# Fitting a minibinder to the surface of Gp30.2

The patch of Gp30.2 covered by this binder combines an exposed strand, a threonine-rich loop and a partly hydrophobic helix face, with charged residues around the rim. Our minibinder has 86 residues.

Target sequence: MKPVILTDIDGIAVKWQSGLPFFLSKHNMPTDIALDMVTDEKFRDMTEIFGCDHQLAKILMEEYNNSSFIRYLSAYDDALIVINRLKAKYDFVAVTALGTTPTASLNRIANLNTLFPSAFKEVCVVGHGETKVHRYLEAKAKYGDRLVCFIDDLAVNLNECHNVISQLPLFHMLRGERSEPSVPHTKVNNWHEIEKAIENS

Starting binder: SDEDIKYEKLGQAIKKVGEELVEEYGNGGEDSIKVKVEFSPTQKGSILVDVENITMELLEELVEKQEKEHKKYPKLSVNVSVENLQ

Predicted structure:
């Protein structure tokens, strides 16, 4: 049975921000912050992205995550190259936080199936802001020693994964410039570095 | 609570549409995908739908039917996960 790569999606495989300019334009909102995010790959606070208070920004964030723009997100070039190469040897399992509707989940699944055909054998969707712990536990029970690593950019996700799968190698994706996890991990800038690490171990 | 009752009703409706698709198009087998529906972090469980030889078109039909049921309770959070993708 193939080894399994457990991975986050937004900021890791696909550019979550790549749909934002179109979403904002559709709502007649300024796109300049979103365009900066596409080029510099740095996540921004939702109040900055949407130019409004936290309560309205949270509503707009939910609308974006539930929107059809999610279906057409672009991949990072390194993810597109490396995942499509590694799928011959590894099974990929996505653990992704996104929206609140069945349609949002479908849009994520369809996006991944298009960009990475036959790579992802399972797509686990949790709601935005929800913990991934129950999905880590399911993956541990289902895949066991087949699990090779977990990749995420958010400290809380990596910390929680370490707490329930203590021996699983963790990769912290740096390009989103998110906070550093408090648990043992390997820092990576892109999928080429991930590939080098897992193929040399 | 009133929210728990709504989750139960929505869960039953979502389960029913999944069962109807499996009954019409078959179930089981190595090539079938499994569709798991989960609610918010306080969810009461998961709904698994096995559909033999499913395509993305059939998954879209399933989700469309689930979305129609979800729209009756738009404040409830529902997520769909899939297994055994080809």
């Amino acid at each position: 049975m193939k080894p399994v790569i457990l991975t986050d999606i937004d900021g890791i495989a696909v550019k979550w921000q790549s749909g934002l300019p179109f979403f904002l334009s559709k709502h007649n909102m300024p796109t300049d912050i979103a365009l900066d995010m596409v080029t510099d790959e740095k996540f921004r606070d939702m109040t900055e992205i949407f130019g409004c208070d936290h309560q309205l920004a949270k509503i707009l964030m939910e609308e974006y995550n539930n929107s059809s723009f999610i279906r057409y997100l672009s991949a990072y070039d390194d993810a597109l190259i490396v995942i499509n190469r590694l799928k011959a040897k590894y099974d990929f399992v996505a653990v992704t936080a996104l929206g609140t509707t069945p349609t949002a989940s479908l849009n994520r699944i369809a996006n991944l199936n298009t960009l990475f055909p036959s790579a992802f054998k399972e797509v686990c969707v949790v709601g935005h802001g929800e913990t991934k712990v129950h999905r880590y536990l399911e993956a541990k029970a289902k895949y066991g020693d087949r699990l090779v690593c977990f990749i995420d950019d958010l400290a809380v996700n990596l910390n929680e994964c370490h707490n329930v799968i203590s021996q699983l190698p963790l990769f912290h994706m740096l390009r989103g410039e998110r906070s550093e996890p408090s648990v043992p991990h390997t820092k990576v800038n892109n999928w080429h570095e991930i590939e080098k690490a897992i193929e040399n171990s | 609570s009133d929210e728990d009752i709504k989750y139960e009703k929505l869960g039953q409706a979502i389960k029913k549409v999944g069962e109807e698709l499996v009954e019409e198009y078959g179930n089981g087998g190595e090539d079938s995908i499994k569709v798991k529906v989960e609610f918010s972090p306080t969810q009461k469980g998961s709904i698994l739908v096995d559909v033999e030889n499913i395509t993305m078109e059939l998954l879209e039909e399933l989700v469309e039917k689930q979305e129609k049921e979800h729209k009756k309770y738009p404040k409830l959070s529902v997520n769909v996960s899939v297994e055994n993708l080809q």

The binder's third strand runs along the target, making backbone hydrogen bonds with target residues including Thr100 and Val123. Its second helix lies across the target's Pro102 and Leu106, while its first strand reaches the target's Arg135 and Glu138.

In each round, a script mutates the best design so far, the incumbent. All structures and effects here come from computation, not experiment.

## 1. P41V/N79I

Does P41V/N79I tend to improve or spoil binding? It is predicted to spoil it badly.

Binder Ile79 touches the target's Val125 and Val126, just as asparagine does. Meanwhile, binder position 41 loses its faint contact with target Glu130, and binder Val80 stops packing against target Ser105. Either mutation could be responsible, and neither is kept.

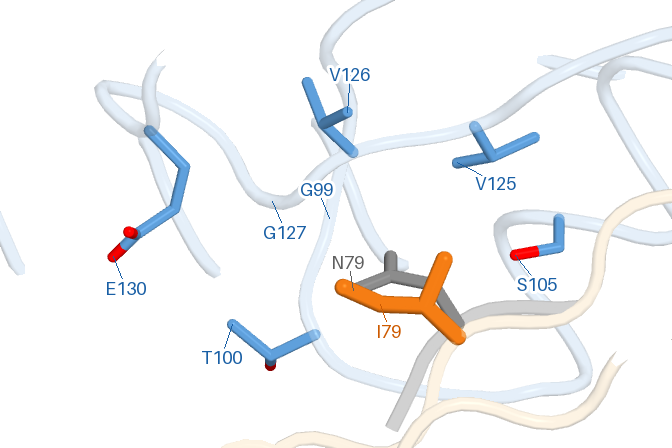
N79I near target Thr100, Val125 and Val126, with the old side chain gray, the new one orange and target residues blue. Each close-up shows one of several predicted models, with close polar atoms joined by dashes; the discussion ignores those that don't recur across predictions.

## 2. V63R/L85F

Consider V63R/L85F: does it raise, lower or preserve binding? It lowers predicted binding sharply.

In the incumbent, Val63 rests on target Pro102 and Leu106, and Leu85 lies against target Phe120 and Lys121. The variant cannot be placed reliably. A long, charged arginine plausibly suits that hydrophobic spot poorly, though the bulkier phenylalanine may contribute.

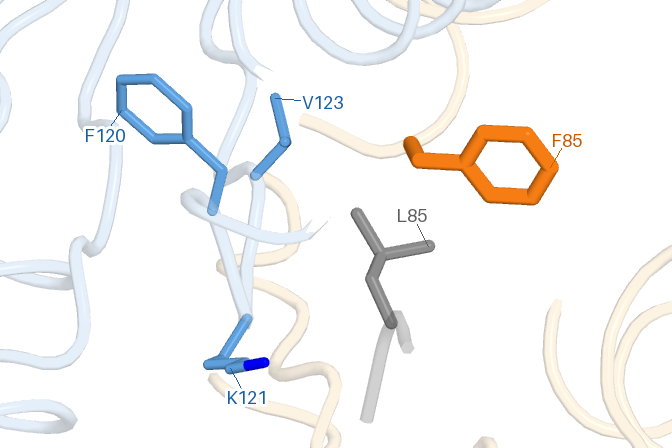
L85F, overlaid on the earlier pose, beside target Phe120, Lys121 and Val123.

## 3. V78I/E83I

Is V78I/E83I worse at binding than the incumbent? Yes, it is predicted to be worse.

Isoleucine at binder position 83 removes a negative charge near target Glu122, but also gives up the salt bridge to target Lys142, which may matter more. Binder Ile78 still meets target Thr100 and Pro102, though the backbone hydrogen bond to Thr101 disappears.

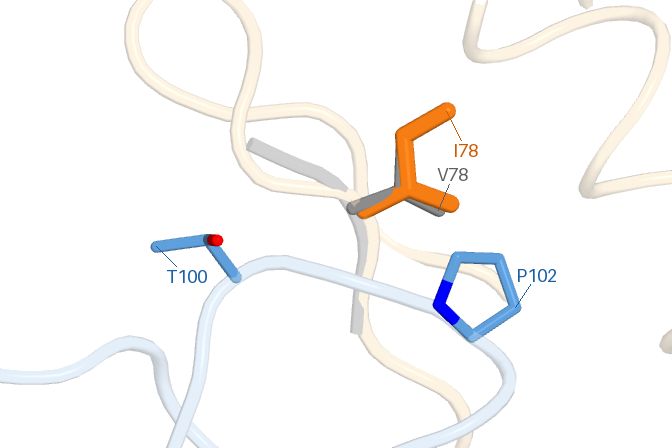
V78I beside target Thr100 and Pro102.

## 4. L59E/E67M

What happens if we go with L59E/E67M? Modelled binding gets much weaker.

No dependable complex emerges, so the old contacts are our only guide. Binder Leu59 sits against target Leu106, an unwelcoming neighbour for a carboxylate. Binder Glu67 hydrogen-bonds to the backbone and side chain of target Thr103, a job methionine is unlikely to take over.

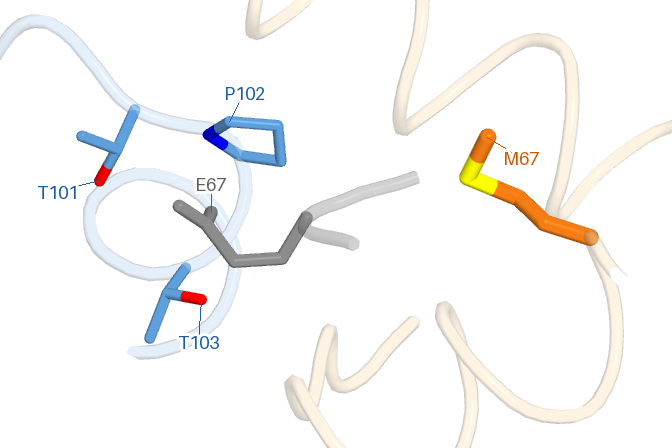
E67M, overlaid on the earlier pose, near target Thr101, Pro102 and Thr103.

## 5. V63A/S77R

Is V63A/S77R enhancing, neutral or detrimental for affinity? Strongly detrimental, by prediction.

Binder position 77 trades contact with target Thr100 for a salt bridge to Glu130. Binder Ala63 still reaches target Pro102 and Leu106, but offers less hydrophobic surface than valine. Perhaps the new charge pair cannot repay the thinner packing.

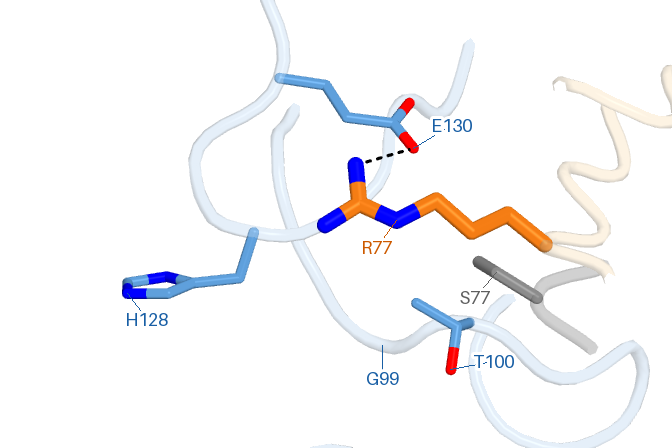
S77R with target Thr100, His128 and Glu130.

## 6. E38H/L59I

Does E38H/L59I push affinity up or down? The prediction is down.

Binder His38 hydrogen-bonds to target Arg135 where glutamate forms a salt bridge, and binder Ser81 loses its own bond to that arginine. Binder Ile59, branched closer to the backbone than leucine, only grazes target Leu106. Either change could explain the decline.

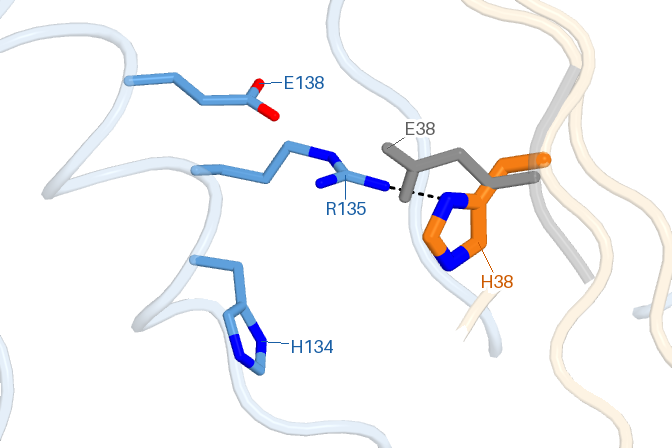
E38H beside target His134, Arg135 and Glu138.

## 7. S40Q/L85Y

Is S40Q/L85Y likely to improve binding or spoil it? It is expected to spoil it severely.

Binder Ser40 merely brushes target Glu130, whereas binder Leu85 nestles against target Phe120 and Lys121. Tyrosine's rigid ring may fit there less easily, but the variant's placement is too uncertain to tell.

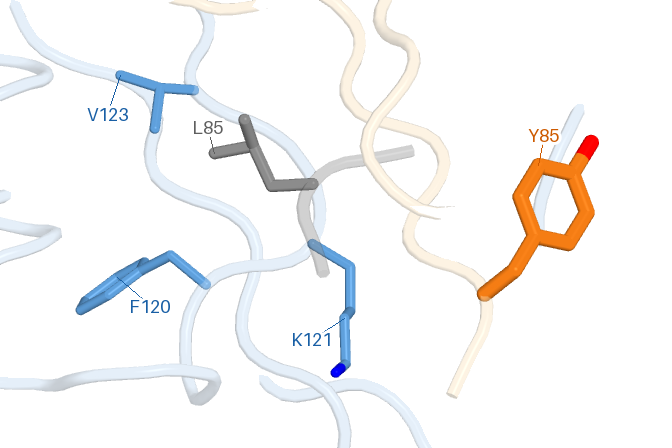
L85Y, overlaid on the earlier pose, near target Phe120, Lys121 and Val123.

## 8. P41W/V78N

Does P41W/V78N raise, lower or preserve binding? It greatly lowers computed binding.

The variant finds no convincing position. Binder Val78 normally covers target Pro102 while its backbone bonds to the adjoining loop, and polar asparagine is a poorer match for both a proline ring and a strand. Replacing binder Pro41 with bulky tryptophan could also reshape its loop.

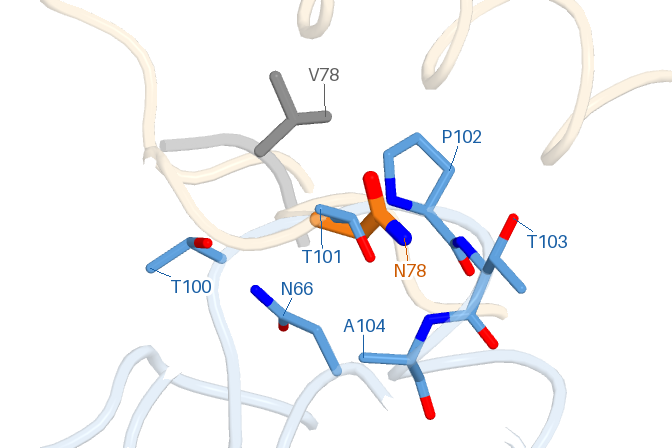
V78N, overlaid on the earlier pose, by target Thr100, Thr101 and Pro102.

## 9. E83Q/N84Y

Does E83Q/N84Y bind less well than the incumbent? Yes, far less well in the prediction.

Neutral glutamine cannot retain binder Glu83's salt bridge to target Lys142, and tyrosine might disturb the backbone bond between binder Asn84 and target Lys121. Without a trustworthy complex, these remain inferences. The starting design is still the incumbent.

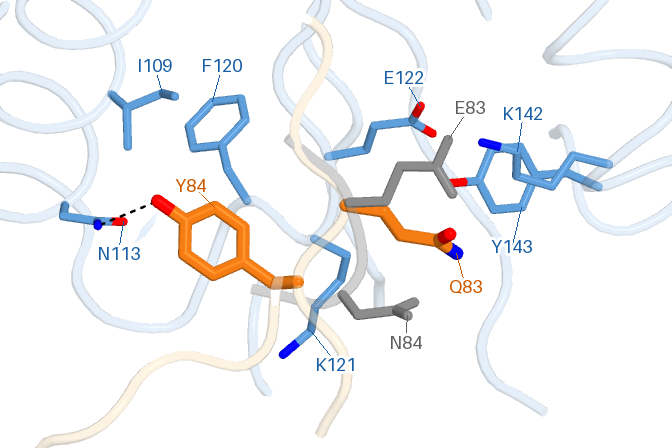
E83Q/N84Y near target Lys121, Glu122 and Lys142.

## 10. Q43N/N79L

What happens to binding with Q43N/N79L? It is predicted to improve, and this variant becomes the incumbent.

Binder Leu79 keeps asparagine's contacts with target Val125 and Val126 and extends to Thr100 and Gly127. Binder position 43 makes no lasting contact before or after. Leucine's broader packing is the likelier cause, and the isoleucine in round 1 suggests that shape matters beyond hydrophobicity, although neither round isolates position 79.

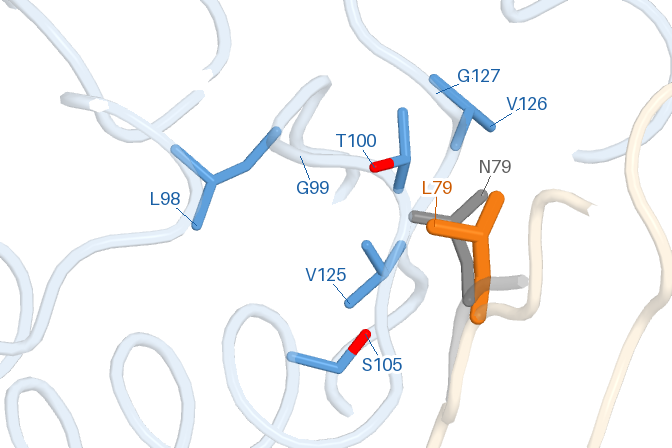
N79L among target Thr100, Val125, Val126 and Gly127.

## 11. M56N/E60Q

Would you class M56N/E60Q as enhancing, neutral or detrimental? Highly detrimental to predicted affinity.

Binder Met56 leans on target Ala110, while binder Glu60 pairs with target Arg71 and touches Leu106. Shortening the first to a polar amide and neutralising the second probably loosens the helix's hold, though no reliable bound structure is available to check.

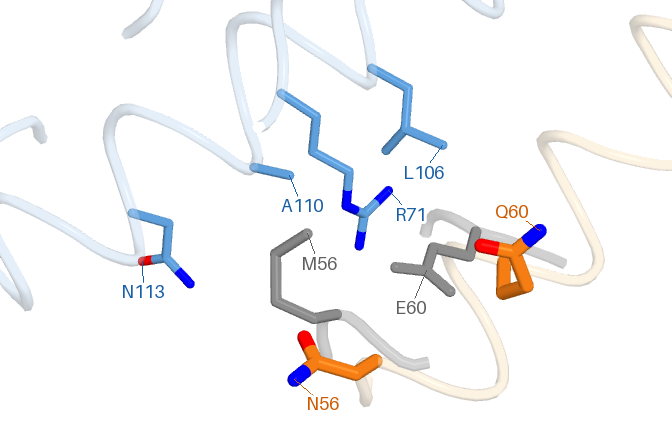
M56N/E60Q, overlaid on the earlier pose, with target Arg71, Leu106 and Ala110.

## 12. V78Q/V80H

Which way does V78Q/V80H push affinity? Far down, according to the prediction.

These binder valines both contact target Pro102, and Val80 also meets target Ser105. Compact, strand-favouring side chains seem well suited here. Larger polar ones may crowd the site, which would fit the variant's lack of a well-defined placement.

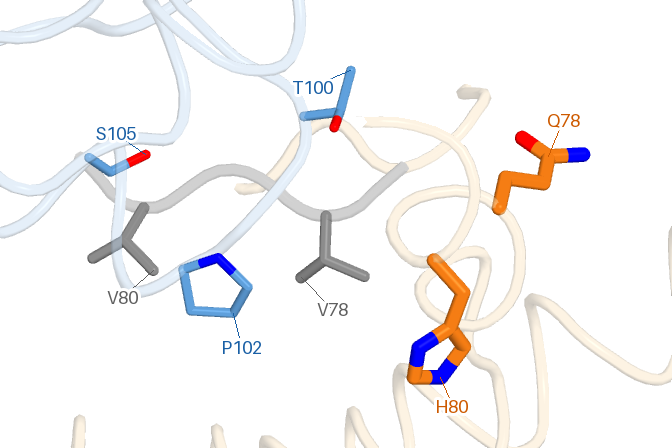
V78Q/V80H, overlaid on the earlier pose, near target Thr100, Pro102 and Ser105.

## 13. S77L/L85Y

Does S77L/L85Y help binding or spoil it? It spoils modelled binding by a wide margin.

The incumbent's Ser77 touches target Thr100, and its Leu85 meets target Phe120 and Lys121; the variant's contacts are unresolved. As in rounds 2 and 7, an aromatic at binder position 85 accompanies a steep fall. That casts suspicion on the ring, though it always has a companion mutation.

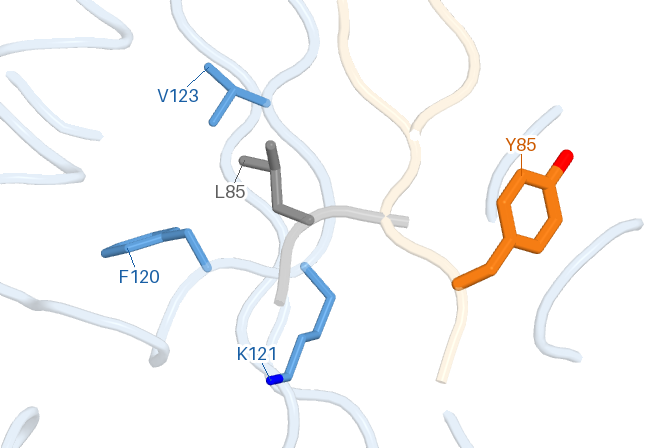
L85Y, overlaid on the earlier pose, beside target Phe120, Lys121 and Val123.

## 14. V80S/S81E

Take V80S/S81E: is binding raised, lowered or preserved? Predicted binding is lowered drastically.

Serine removes the hydrophobic bulk that binder Val80 presents to target Pro102. Binder Ser81 hydrogen-bonds to target Arg135 and the backbone of Val125; glutamate might attract the arginine, but is longer and lacks serine's hydroxyl. Either loss could explain why no credible complex forms in the model.

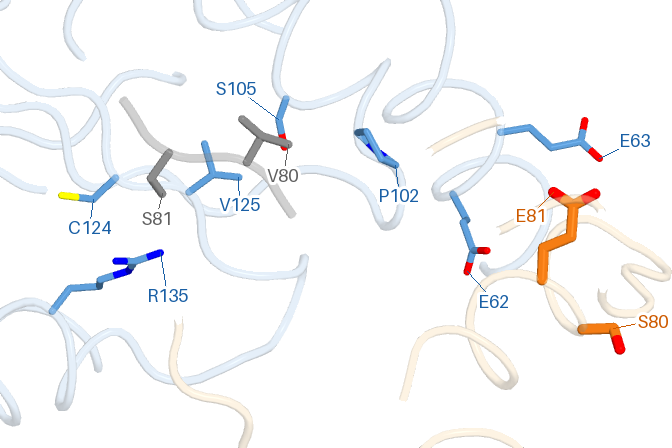
V80S/S81E, overlaid on the earlier pose, with target Pro102, Ser105, Val125 and Arg135.

## 15. Q66F/S77Y

Is Q66F/S77Y a worse binder than the incumbent? No, it is predicted to be about equivalent, and the incumbent stays.

Binder Phe66 inherits glutamine's contact with target Pro102. Binder Tyr77 keeps serine's contact with target Thr100 and adds Gly127. These positions appear to have room for rings, with no net reward for this pair.

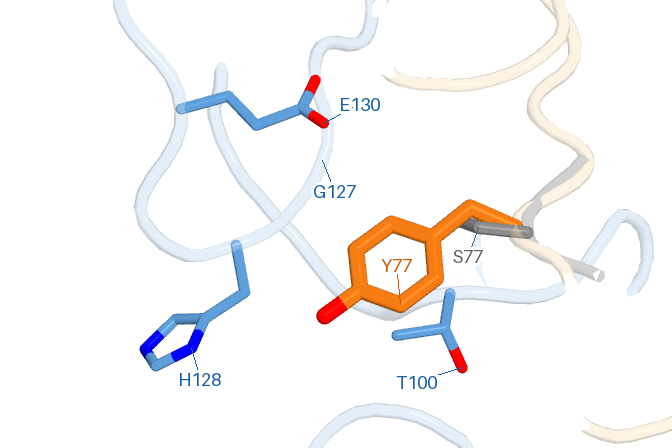
S77Y near target Thr100, Gly127 and Glu130.

## 16. P41D/E60L

What does P41D/E60L do to binding? Computed binding becomes much weaker.

Leucine could plausibly preserve binder Glu60's packing against target Leu106, but not its salt bridge to Arg71. Binder Asp41 may also bring negative charge near target Glu130. The variant's position is uncertain, so neither explanation is confirmed.

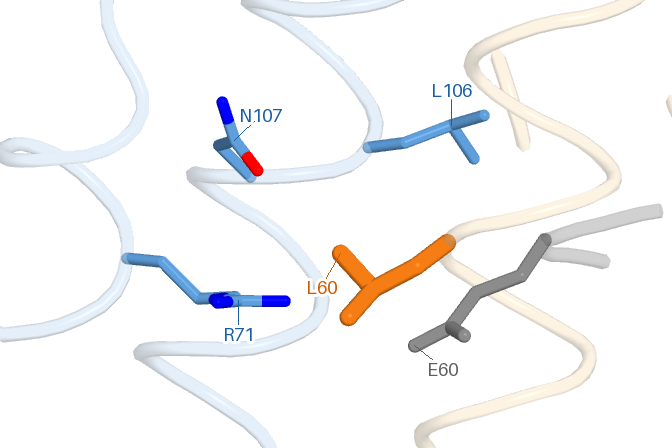
E60L beside target Arg71, Leu106 and Asn107.

## 17. T42E/I54T

Is the effect of T42E/I54T enhancing, neutral or detrimental? Enhancing for predicted affinity, so both mutations are kept.

Neither new residue holds a steady contact with the target: binder position 42 leaves target His134, and position 54 has none to lose. Elsewhere, binder Asp50 replaces Glu38 as the salt-bridge partner of target Arg135, despite approaching the like-charged target Glu138. Binder Ser46 replaces Ser40 in bonding to target Glu130, and binder Lys36 loses its bridge to target Glu138. The benefit may be indirect, as these exchanges do not clearly explain it.

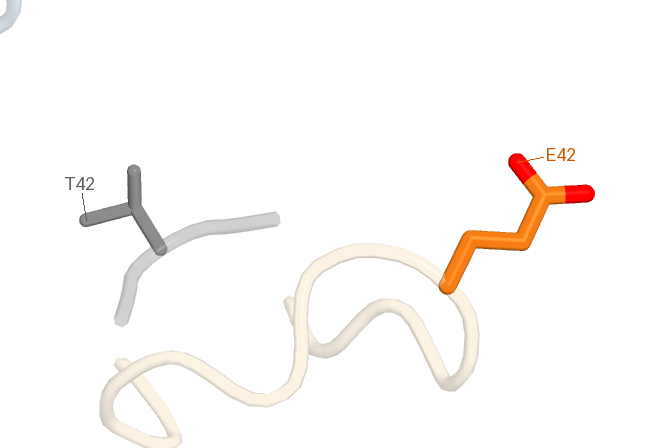
T42E, with the old binder overlaid on the new pose and no target residue close enough to draw.

## The resulting design

The best design carries T42E/Q43N/I54T/N79L, from rounds 10 and 17. It is predicted to bind far better than the start, with a confidently modelled interface.

Final binder: SDEDIKYEKLGQAIKKVGEELVEEYGNGGEDSIKVKVEFSPENKGSILVDVENTTMELLEELVEKQEKEHKKYPKLSVLVSVENLQ

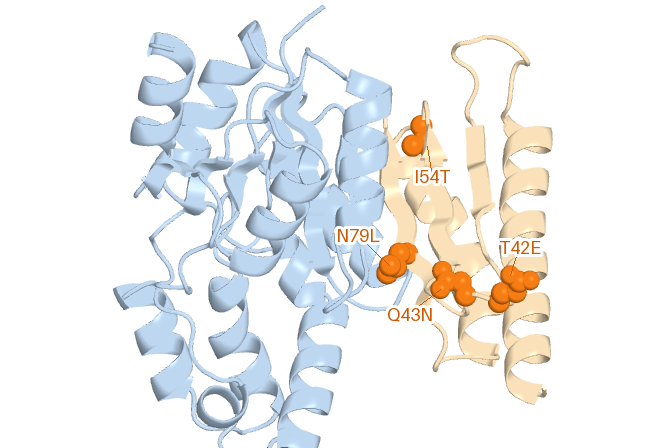
The final complex, with the target pale blue, the binder pale orange and side chains changed from the start as orange spheres.

## What Gp30.2 wants from a binder

Because mutations come in pairs, preferences at single positions are inferred. The predictions favor a binder strand held by backbone hydrogen bonds, with compact valines at 78 and 80 against target Pro102 and leucine at 79 over target Val125 and Val126. Binder Val82, never varied, continues that packing onto target Ile109 and Val123. On the binder's helix, they favor hydrophobic Met56, Leu59 and Val63 along the target face from Pro102 to Ala110.

Around this core, the favored binder has matched polar partners: Glu60 for target Arg71, Glu67 for Thr103, Glu83 for Lys142, and Ser81 and Asp50 for Arg135. Binder positions 66 and 77 tolerate aromatic rings, and loop changes outside the contact surface can help.

The predictions argue against putting polar residues in the hydrophobic core, neutralising binder glutamates 60, 67 or 83, or replacing binder Pro41. They also favor leucine over aromatics at binder position 85, although in the final model that leucine rests on target Asn113 instead of Phe120 and Lys121.